Designing a minibinder against a Thermoprotei FeoA-like protein

The target was a ferrous iron transporter FeoA-like domain-containing protein from Thermoprotei, or possibly one domain of it.

Target sequence: MRHEKREVRLSDVEEGRIYRIVRIEGTRMVRRRILDLGLLPGLKIKVVRRAPLKDPIEVVAKGNPISIRRAEASYVVLEEVEE

The starting design was a 73-residue minibinder: PGEWEYISDEVAIAEKGDTLYLLMFEEDEDGNEIADLYLFDLEAYLNGQPSVTEAVFDLTKEEIDEIMEEVAQ

Here is the predicted structure of the unmutated complex.
Amino acid sequence: MRHEKREVRLSDVEEGRIYRIVRIEGTRMVRRRILDLGLLPGLKIKVVRRAPLKDPIEVVAKGNPISIRRAEASYVVLEEVEE
Amino acid sequence: PGEWEYISDEVAIAEKGDTLYLLMFEEDEDGNEIADLYLFDLEAYLNGQPSVTEAVFDLTKEEIDEIMEEVAQ
Repeated sequence: MRHEKREVRLSDVEEGRIYRIVRIEGTRMVRRRILDLGLLPGLKIKVVRRAPLKDPIEVVAKGNPISIRRAEASYVVLEEVEE
Repeated sequence: PGEWEYISDEVAIAEKGDTLYLLMFEEDEDGNEIADLYLFDLEAYLNGQPSVTEAVFDLTKEEIDEIMEEVAQ
């Protein structure tokens, strides 16, 4: 695994790029909620914006649409996947 | 197989049987290594209804090593 890769939070990601979840921060309650949405470290995701004000944020993971509020998305740390 | 994959320096994941194991590594207030462990039913996850089936918090380094070895058998 490389050191010093560019990381970006899910709350700051623009739609259309593919990312991989590298970790989830926050309290145990926040992390469990995010995990229960199906957002697990290791998954590749793509942001698909459905909401007018970028809240909630819509992502696709394993072909499944997942909706997450921007505040919670700030705890999901991603790295860009180069295909 | 029960091989652990490090997703990052802070996260490792493994599958064994019908269970997905997720370790999230942290430090306590004294700088000692600890981790939280989350379990998922693999079938439920694949069916689009992922939820944590069990969570164990504040695992010590000894407990982390024991769990990682047991899952990797």

The site on the target spanned a helix bearing Arg28, Arg31, Arg32, Leu35 and Asp36, a loop with Gly38, Leu40 and Pro41, and a strand running from Arg20 to Ile24. All structures and outcomes here were computed predictions, untested by experiment.

The first variant carried V52P, in a binder loop where valine had lain against target Arg32, Leu35 and Asp36, with backbone hydrogen bonds to Arg32 and Asp36. Predicted binding was improved, and this became the running best. Proline, which lacks a backbone NH, lost target Asp36 but kept the other contacts. Binder Ser51 now hydrogen-bonded to that aspartate, and binder Tyr45 to the backbone of target Gly38, so a stiffer loop may have positioned its neighbours better.

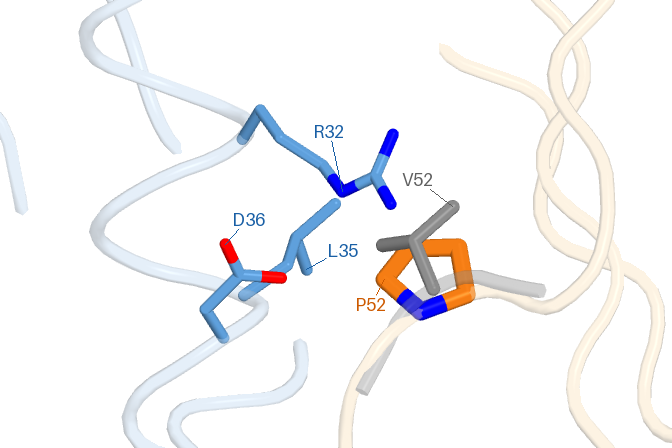
V52P, with the old side chain in gray, the new one in orange, and target Arg32, Leu35 and Asp36 in blue. These views use one predicted model apiece and draw its polar contacts as dashes; only those that persist from model to model count as bonds in the text.

S8N and P52E came together. Binder Ser8, on the first strand, had hydrogen-bonded to the backbone of target Val22, while Pro52 had rested on target Arg32 and Leu35. The variant came out behind in the prediction. Neither new residue held a steady contact and the binder shifted, probably because two separate anchors were weakened at once.

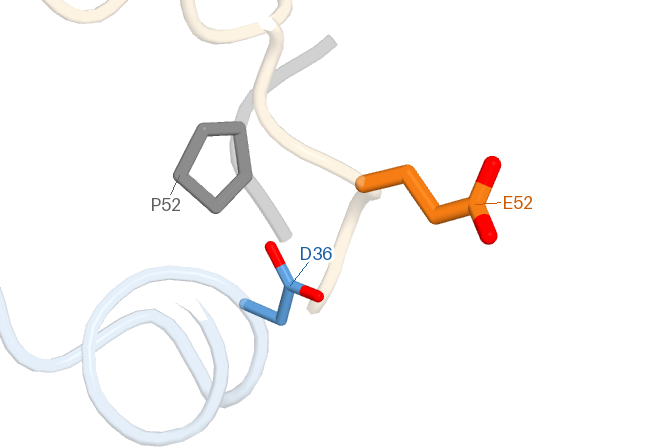
P52E near target Asp36, with the old binder laid onto the new pose.

Y38W and F40W changed two aromatic residues on the binder's fourth strand. Both had touched target Leu35, and Phe40 also reached target Leu40. The pair was predicted to be severely damaging. The binder could no longer be placed with confidence, perhaps because two indole rings were too bulky for this surface.

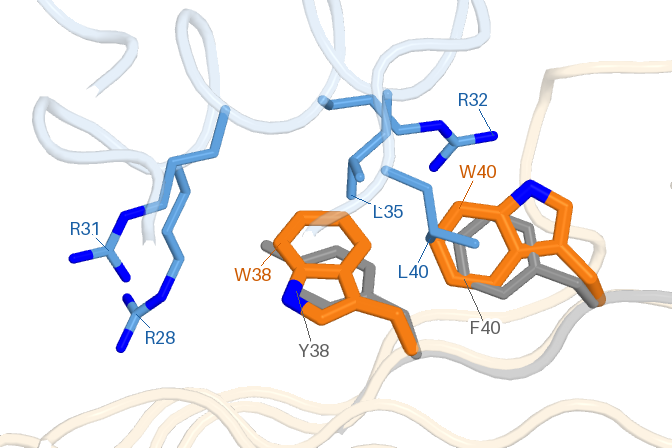
Y38W and F40W laid onto the earlier pose, near target Arg32, Leu35 and Leu40.

I7D and F40L altered binder Ile7, which had contacted target Val22, Pro41 and Gly42, and binder Phe40, which had covered target Leu35 and Leu40. Predicted binding was greatly reduced, and no reliable complex emerged. A charge beside nonpolar residues, the loss of the ring, or both could have been responsible.

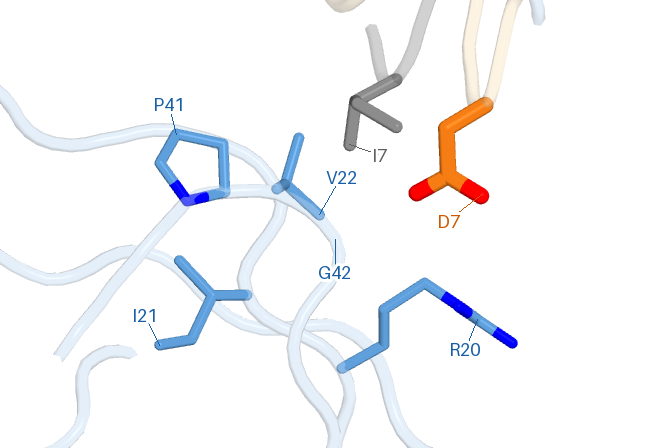
I7D beside target Val22, Pro41 and Gly42.

I7T and Q49Y replaced the same isoleucine and a binder loop glutamine that had no lasting target contact. The variant was predicted to boost binding, and both edits were carried forward. Thr7 stayed against target Val22 and Pro41 and added a hydrogen bond to the Val22 backbone, although binder Pro52 lost its bond to target Arg32. Tyr49 made no steady contact. Threonine's branched shape and hydroxyl offered a plausible explanation, but the edits were not tested apart.

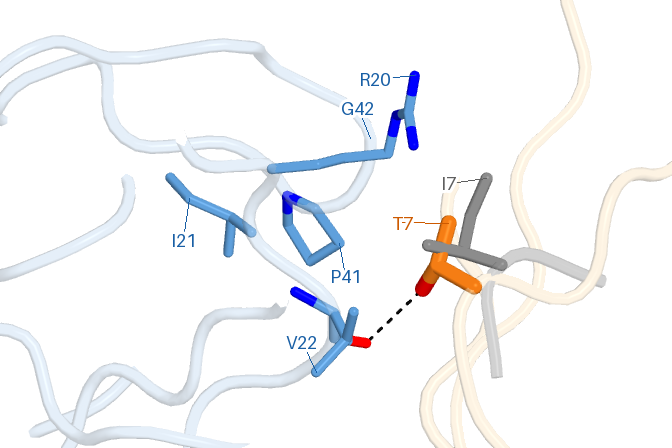
I7T beside target Val22, Pro41 and Gly42.

On the binder's second strand, I13Y replaced an isoleucine that had leaned on target Leu40. The edit was predicted to diminish binding. Tyrosine met target Gly42 instead, and binder Leu20 also lost target Leu40. Poorer cover of that leucine may have outweighed a new salt bridge from binder Glu10 to target Arg23.

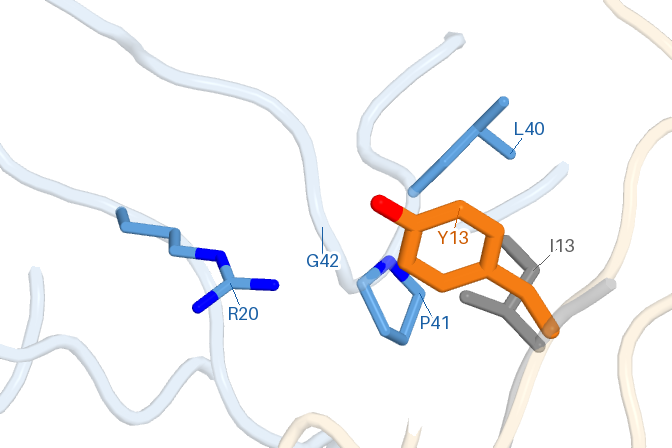
I13Y with target Leu40, Pro41 and Gly42.

S51G and D58E changed two binder loop residues: Ser51, hydrogen-bonded to target Asp36, and Asp58, salt-bridged to target Arg28. Predicted binding was reduced. Glu58 preserved the bridge, whereas Gly51 only grazed target Leu35 and Asp36. The cost could have come from the missing hydroxyl, the longer acid or their combination.

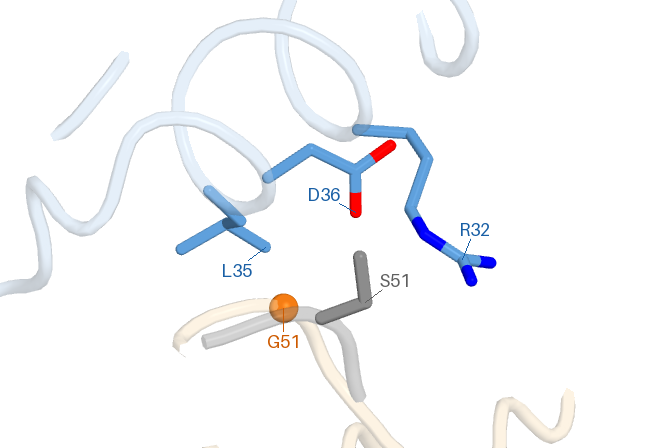
S51G near target Arg32, Leu35 and Asp36.

Another variant paired S51G, again removing the serine that bonded to target Asp36, with E69D, at a position in the binder's second helix that had no steady target contact. It fell behind the running best in the prediction. Glycine made only glancing contact, binder Ile13 lost target Leu40, and binder Pro50 lost target Gly38. Looser packing may have mattered, though neither edit could be singled out.

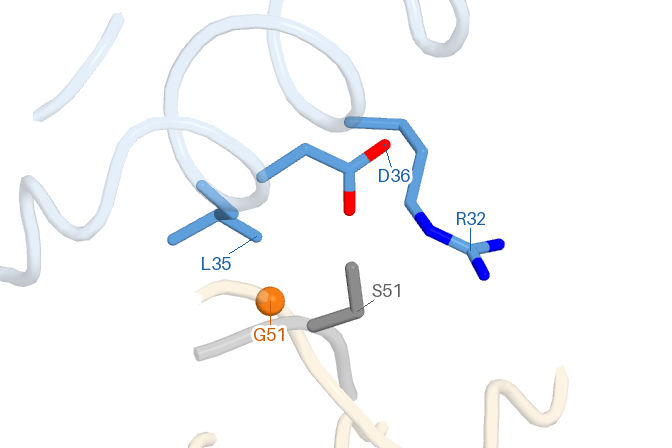
S51G, from the variant with E69D, beside target Arg32, Leu35 and Asp36.

D36Y and D58V replaced two binder acids. The binder's Asp36, on the fourth strand, had formed salt bridges with target Arg28 and Arg31, and Asp58 with Arg28. The variant came out far behind in the prediction, with no dependable binding arrangement. Taking two negative charges away from an arginine-rich helix was the likely cause.

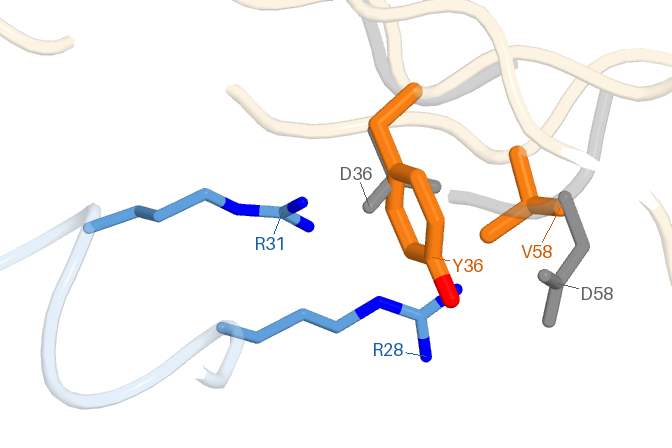
D36Y and D58V laid onto the earlier pose, with target Arg28 and Arg31.

P1G and L46N fell at the binder's N-terminus and in its first helix, where neither old residue had consistently touched the target. They were predicted to be advantageous and joined the running best. Asn46 hydrogen-bonded to target Lys62, and binder Glu5 gained a salt bridge to target Arg20. These polar links may have outweighed the packing lost between binder Thr7 and target Pro41, and between binder Ile13 and target Leu40.

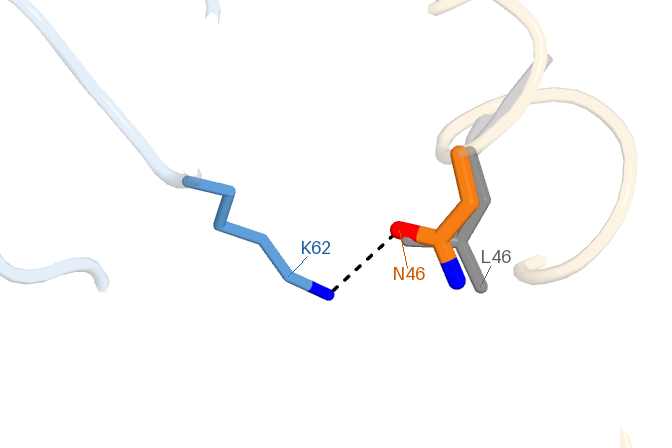
L46N with target Lys62.

L22V and D58S shortened binder Leu22, which had reached from the third strand to target Leu35 and Pro41, and binder Asp58, a partner of target Arg28. Predicted binding was sharply reduced, and the binder's placement became uncertain. Valine may have left a hydrophobic gap, while serine could not supply the lost charge.

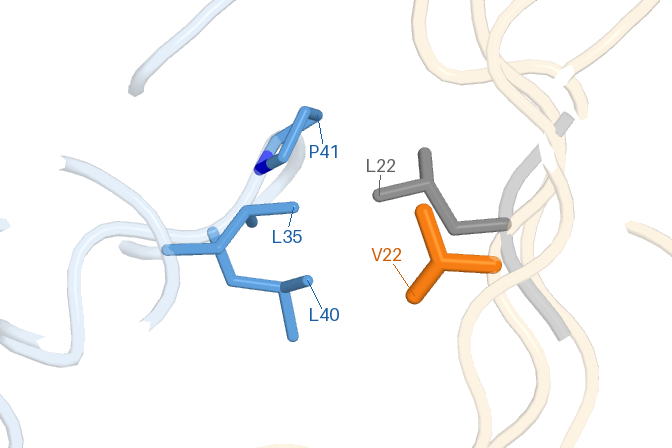
L22V with target Leu35, Leu40 and Pro41.

V11A and P52I came next. Binder Val11, on the second strand, had touched target Arg23 and Pro41, and binder Pro52 had touched target Arg32 and Leu35. Predicted binding was essentially unchanged, and the running best stood. Ala11 retained only Pro41, while Ile52 retained both partners. Gains elsewhere, including binder Tyr45 against target Leu43, may have balanced thinner packing on target Leu35 and a lost hydrogen bond to target Gly38.

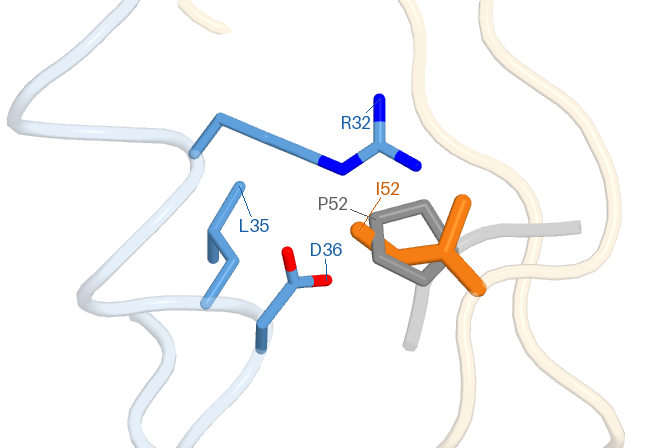
P52I with target Arg32, Leu35 and Asp36.

S51G was then made alone, removing the binder hydroxyl that bonded to target Asp36. It was predicted to be tolerated, with no clear gain, and was not kept. Glycine scarcely reached the target, but binder Ile13, Tyr45 and Pro50 picked up target Pro41, Lys62 and Leu37, respectively. The serine's bond thus appeared dispensable here, and the earlier setbacks with S51G may have reflected its partner edits or the earlier background.

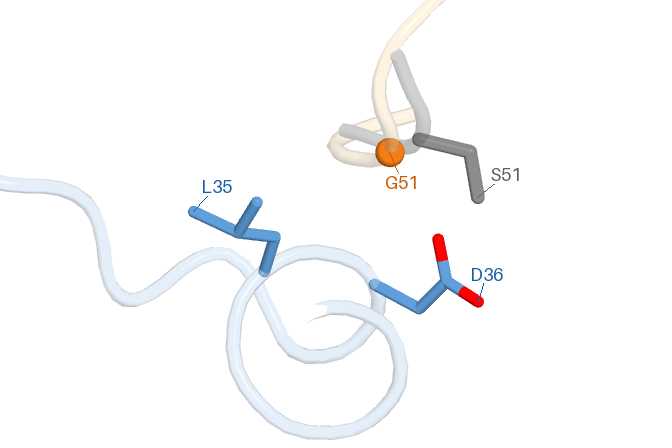
S51G beside target Leu35 and Asp36.

T7M and S51R exchanged two small binder residues, hydrogen-bonded to the target's Val22 backbone and Asp36 respectively, for long ones. The pair was predicted to diminish binding greatly. Both bonds disappeared: Met7 merely brushed the target, and Arg51 lay against target Asp36. The bridge to target Arg20 and some packing on target Arg31 and Leu35 also went, suggesting that the longer chains disturbed the wider fit.

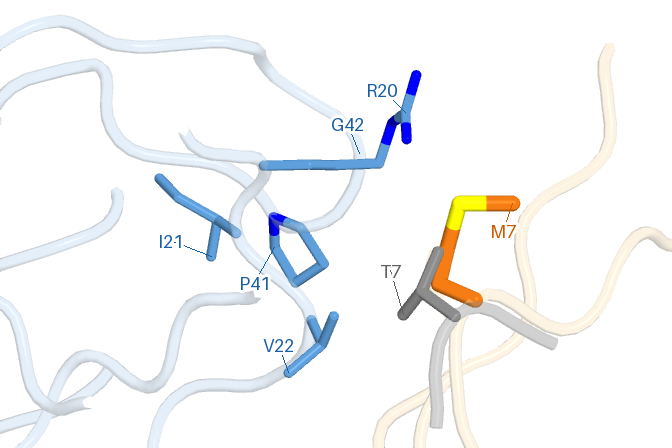
T7M beside target Val22, Pro41 and Gly42.

V11Y and P50W put aromatics at binder Val11, which had contacted target Arg23 and Pro41, and binder Pro50, a loop residue resting on target Gly38. This variant was predicted to be highly damaging and had no well-defined position on the target. Large rings may not have fitted where the two chains approached closely.

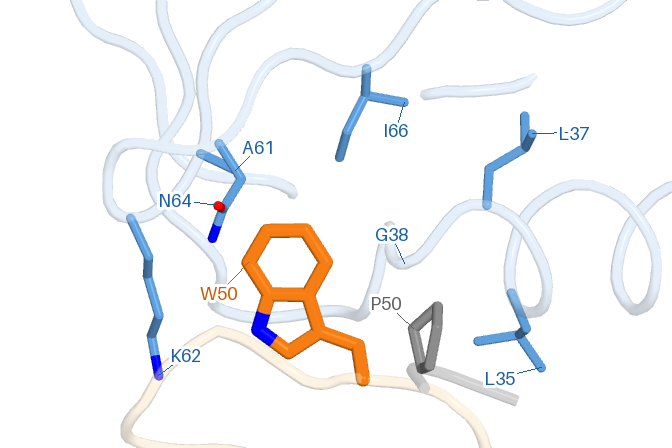
P50W with target Leu37, Gly38, Lys62 and nearby residues.

N32E and F57P changed binder Asn32, a fourth-strand residue without a stable target contact, and binder Phe57, a loop residue lying against target Arg28. The variant came out ahead in the prediction and became the running best. Glu32 found no steady partner, Pro57 hardly touched Arg28, and binder Pro52 lost target Leu35. The contacts did not explain the gain, although loop stiffening or added negative charge might have contributed.

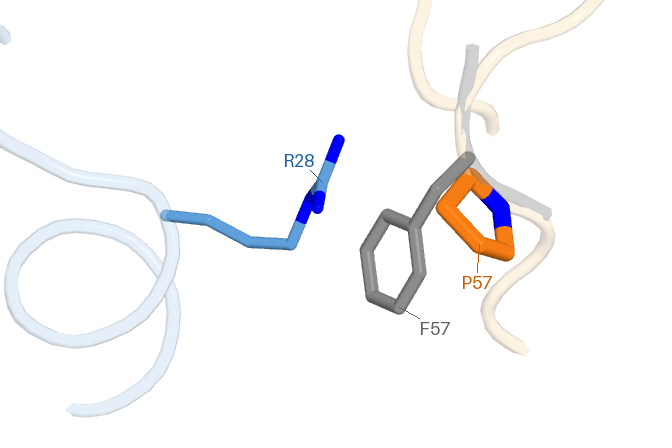
F57P beside target Arg28.

F40V and P50F replaced binder Phe40, which had sat on target Leu35 and Leu40, and binder Pro50, the neighbour of target Gly38. Predicted binding was much reduced, leaving no trustworthy model of the complex. Valine may have covered the leucines poorly, or the new ring may have crowded the target's loop.

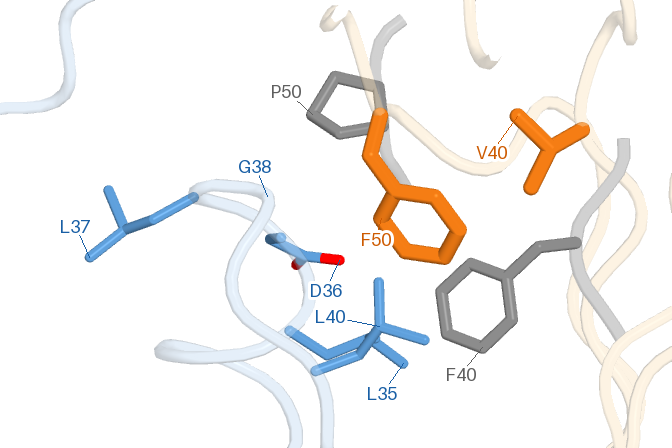
F40V and P50F with target Leu35, Gly38 and Leu40.

L22W enlarged the binder leucine that had nestled against target Leu35 and Pro41. On its own it was predicted to be severely damaging. No convincing docked structure remained, which suggested that this central position had too little room for tryptophan.

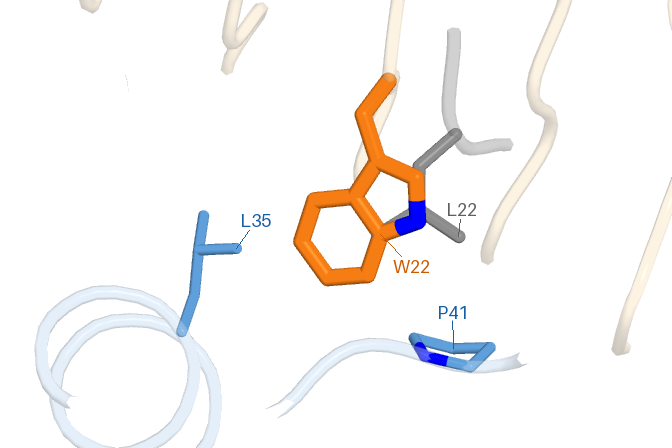
L22W with target Leu35 and Pro41.

Y38Q and S51N placed amides at binder Tyr38, previously against target Leu35, and binder Ser51, previously bonded to target Asp36. The variant finished far behind in the prediction and could not be positioned reliably. Since Ser51 had once proved dispensable, losing the ring seemed the likelier cause, though Asn51 could also have interfered.

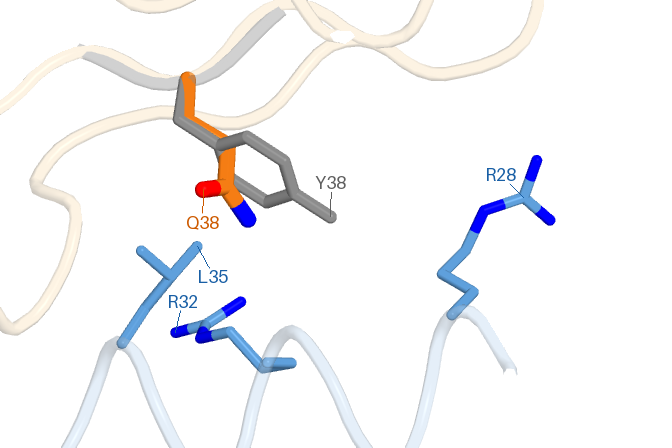
Y38Q laid onto the earlier pose, with target Arg28, Arg32 and Leu35.

The best design overall was the variant that added N32E and F57P to V52P, I7T, Q49Y, P1G and L46N. Its predicted binding was greatly improved over the start, and its interface was modelled with confidence, although the bond from binder Asn46 to target Lys62 was no longer among its steady contacts.

Final sequence: GGEWEYTSDEVAIAEKGDTLYLLMFEEDEDGEEIADLYLFDLEAYNNGYPSPTEAVPDLTKEEIDEIMEEVAQ

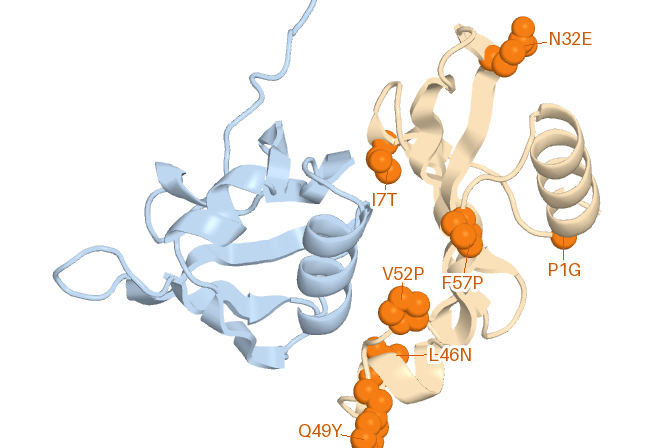
The final complex, with the target in pale blue, the binder in pale orange, and side chains that differ from the start as orange spheres.

The predictions favored a closely fitted hydrophobic centre, with binder Leu22, Met24, Tyr38 and Phe40 around target Leu35 and the nearby Leu40 and Pro41. Acids flanked it: binder Glu26, Asp36 and Asp58 faced target Arg28 and Arg31, and binder Glu5 faced target Arg20. Small hydroxyl residues at binder positions 7 and 8 suited the target's Val22 backbone. On the other side, proline was preferred to valine at binder position 52, while binder Tyr45 and Pro50 met target Gly38. The roles of binder Glu5, Met24, Glu26 and Tyr45 rested on modelled contacts alone, as none was edited.

The predictions disfavored tryptophan at binder position 22 and tyrosine at 13. On the less specific evidence of paired edits, they also argued against shrinking Leu22, replacing Tyr38 or Phe40, removing the acids facing the target's arginines, putting aspartate or methionine at position 7, and adding large rings at positions 11 and 50.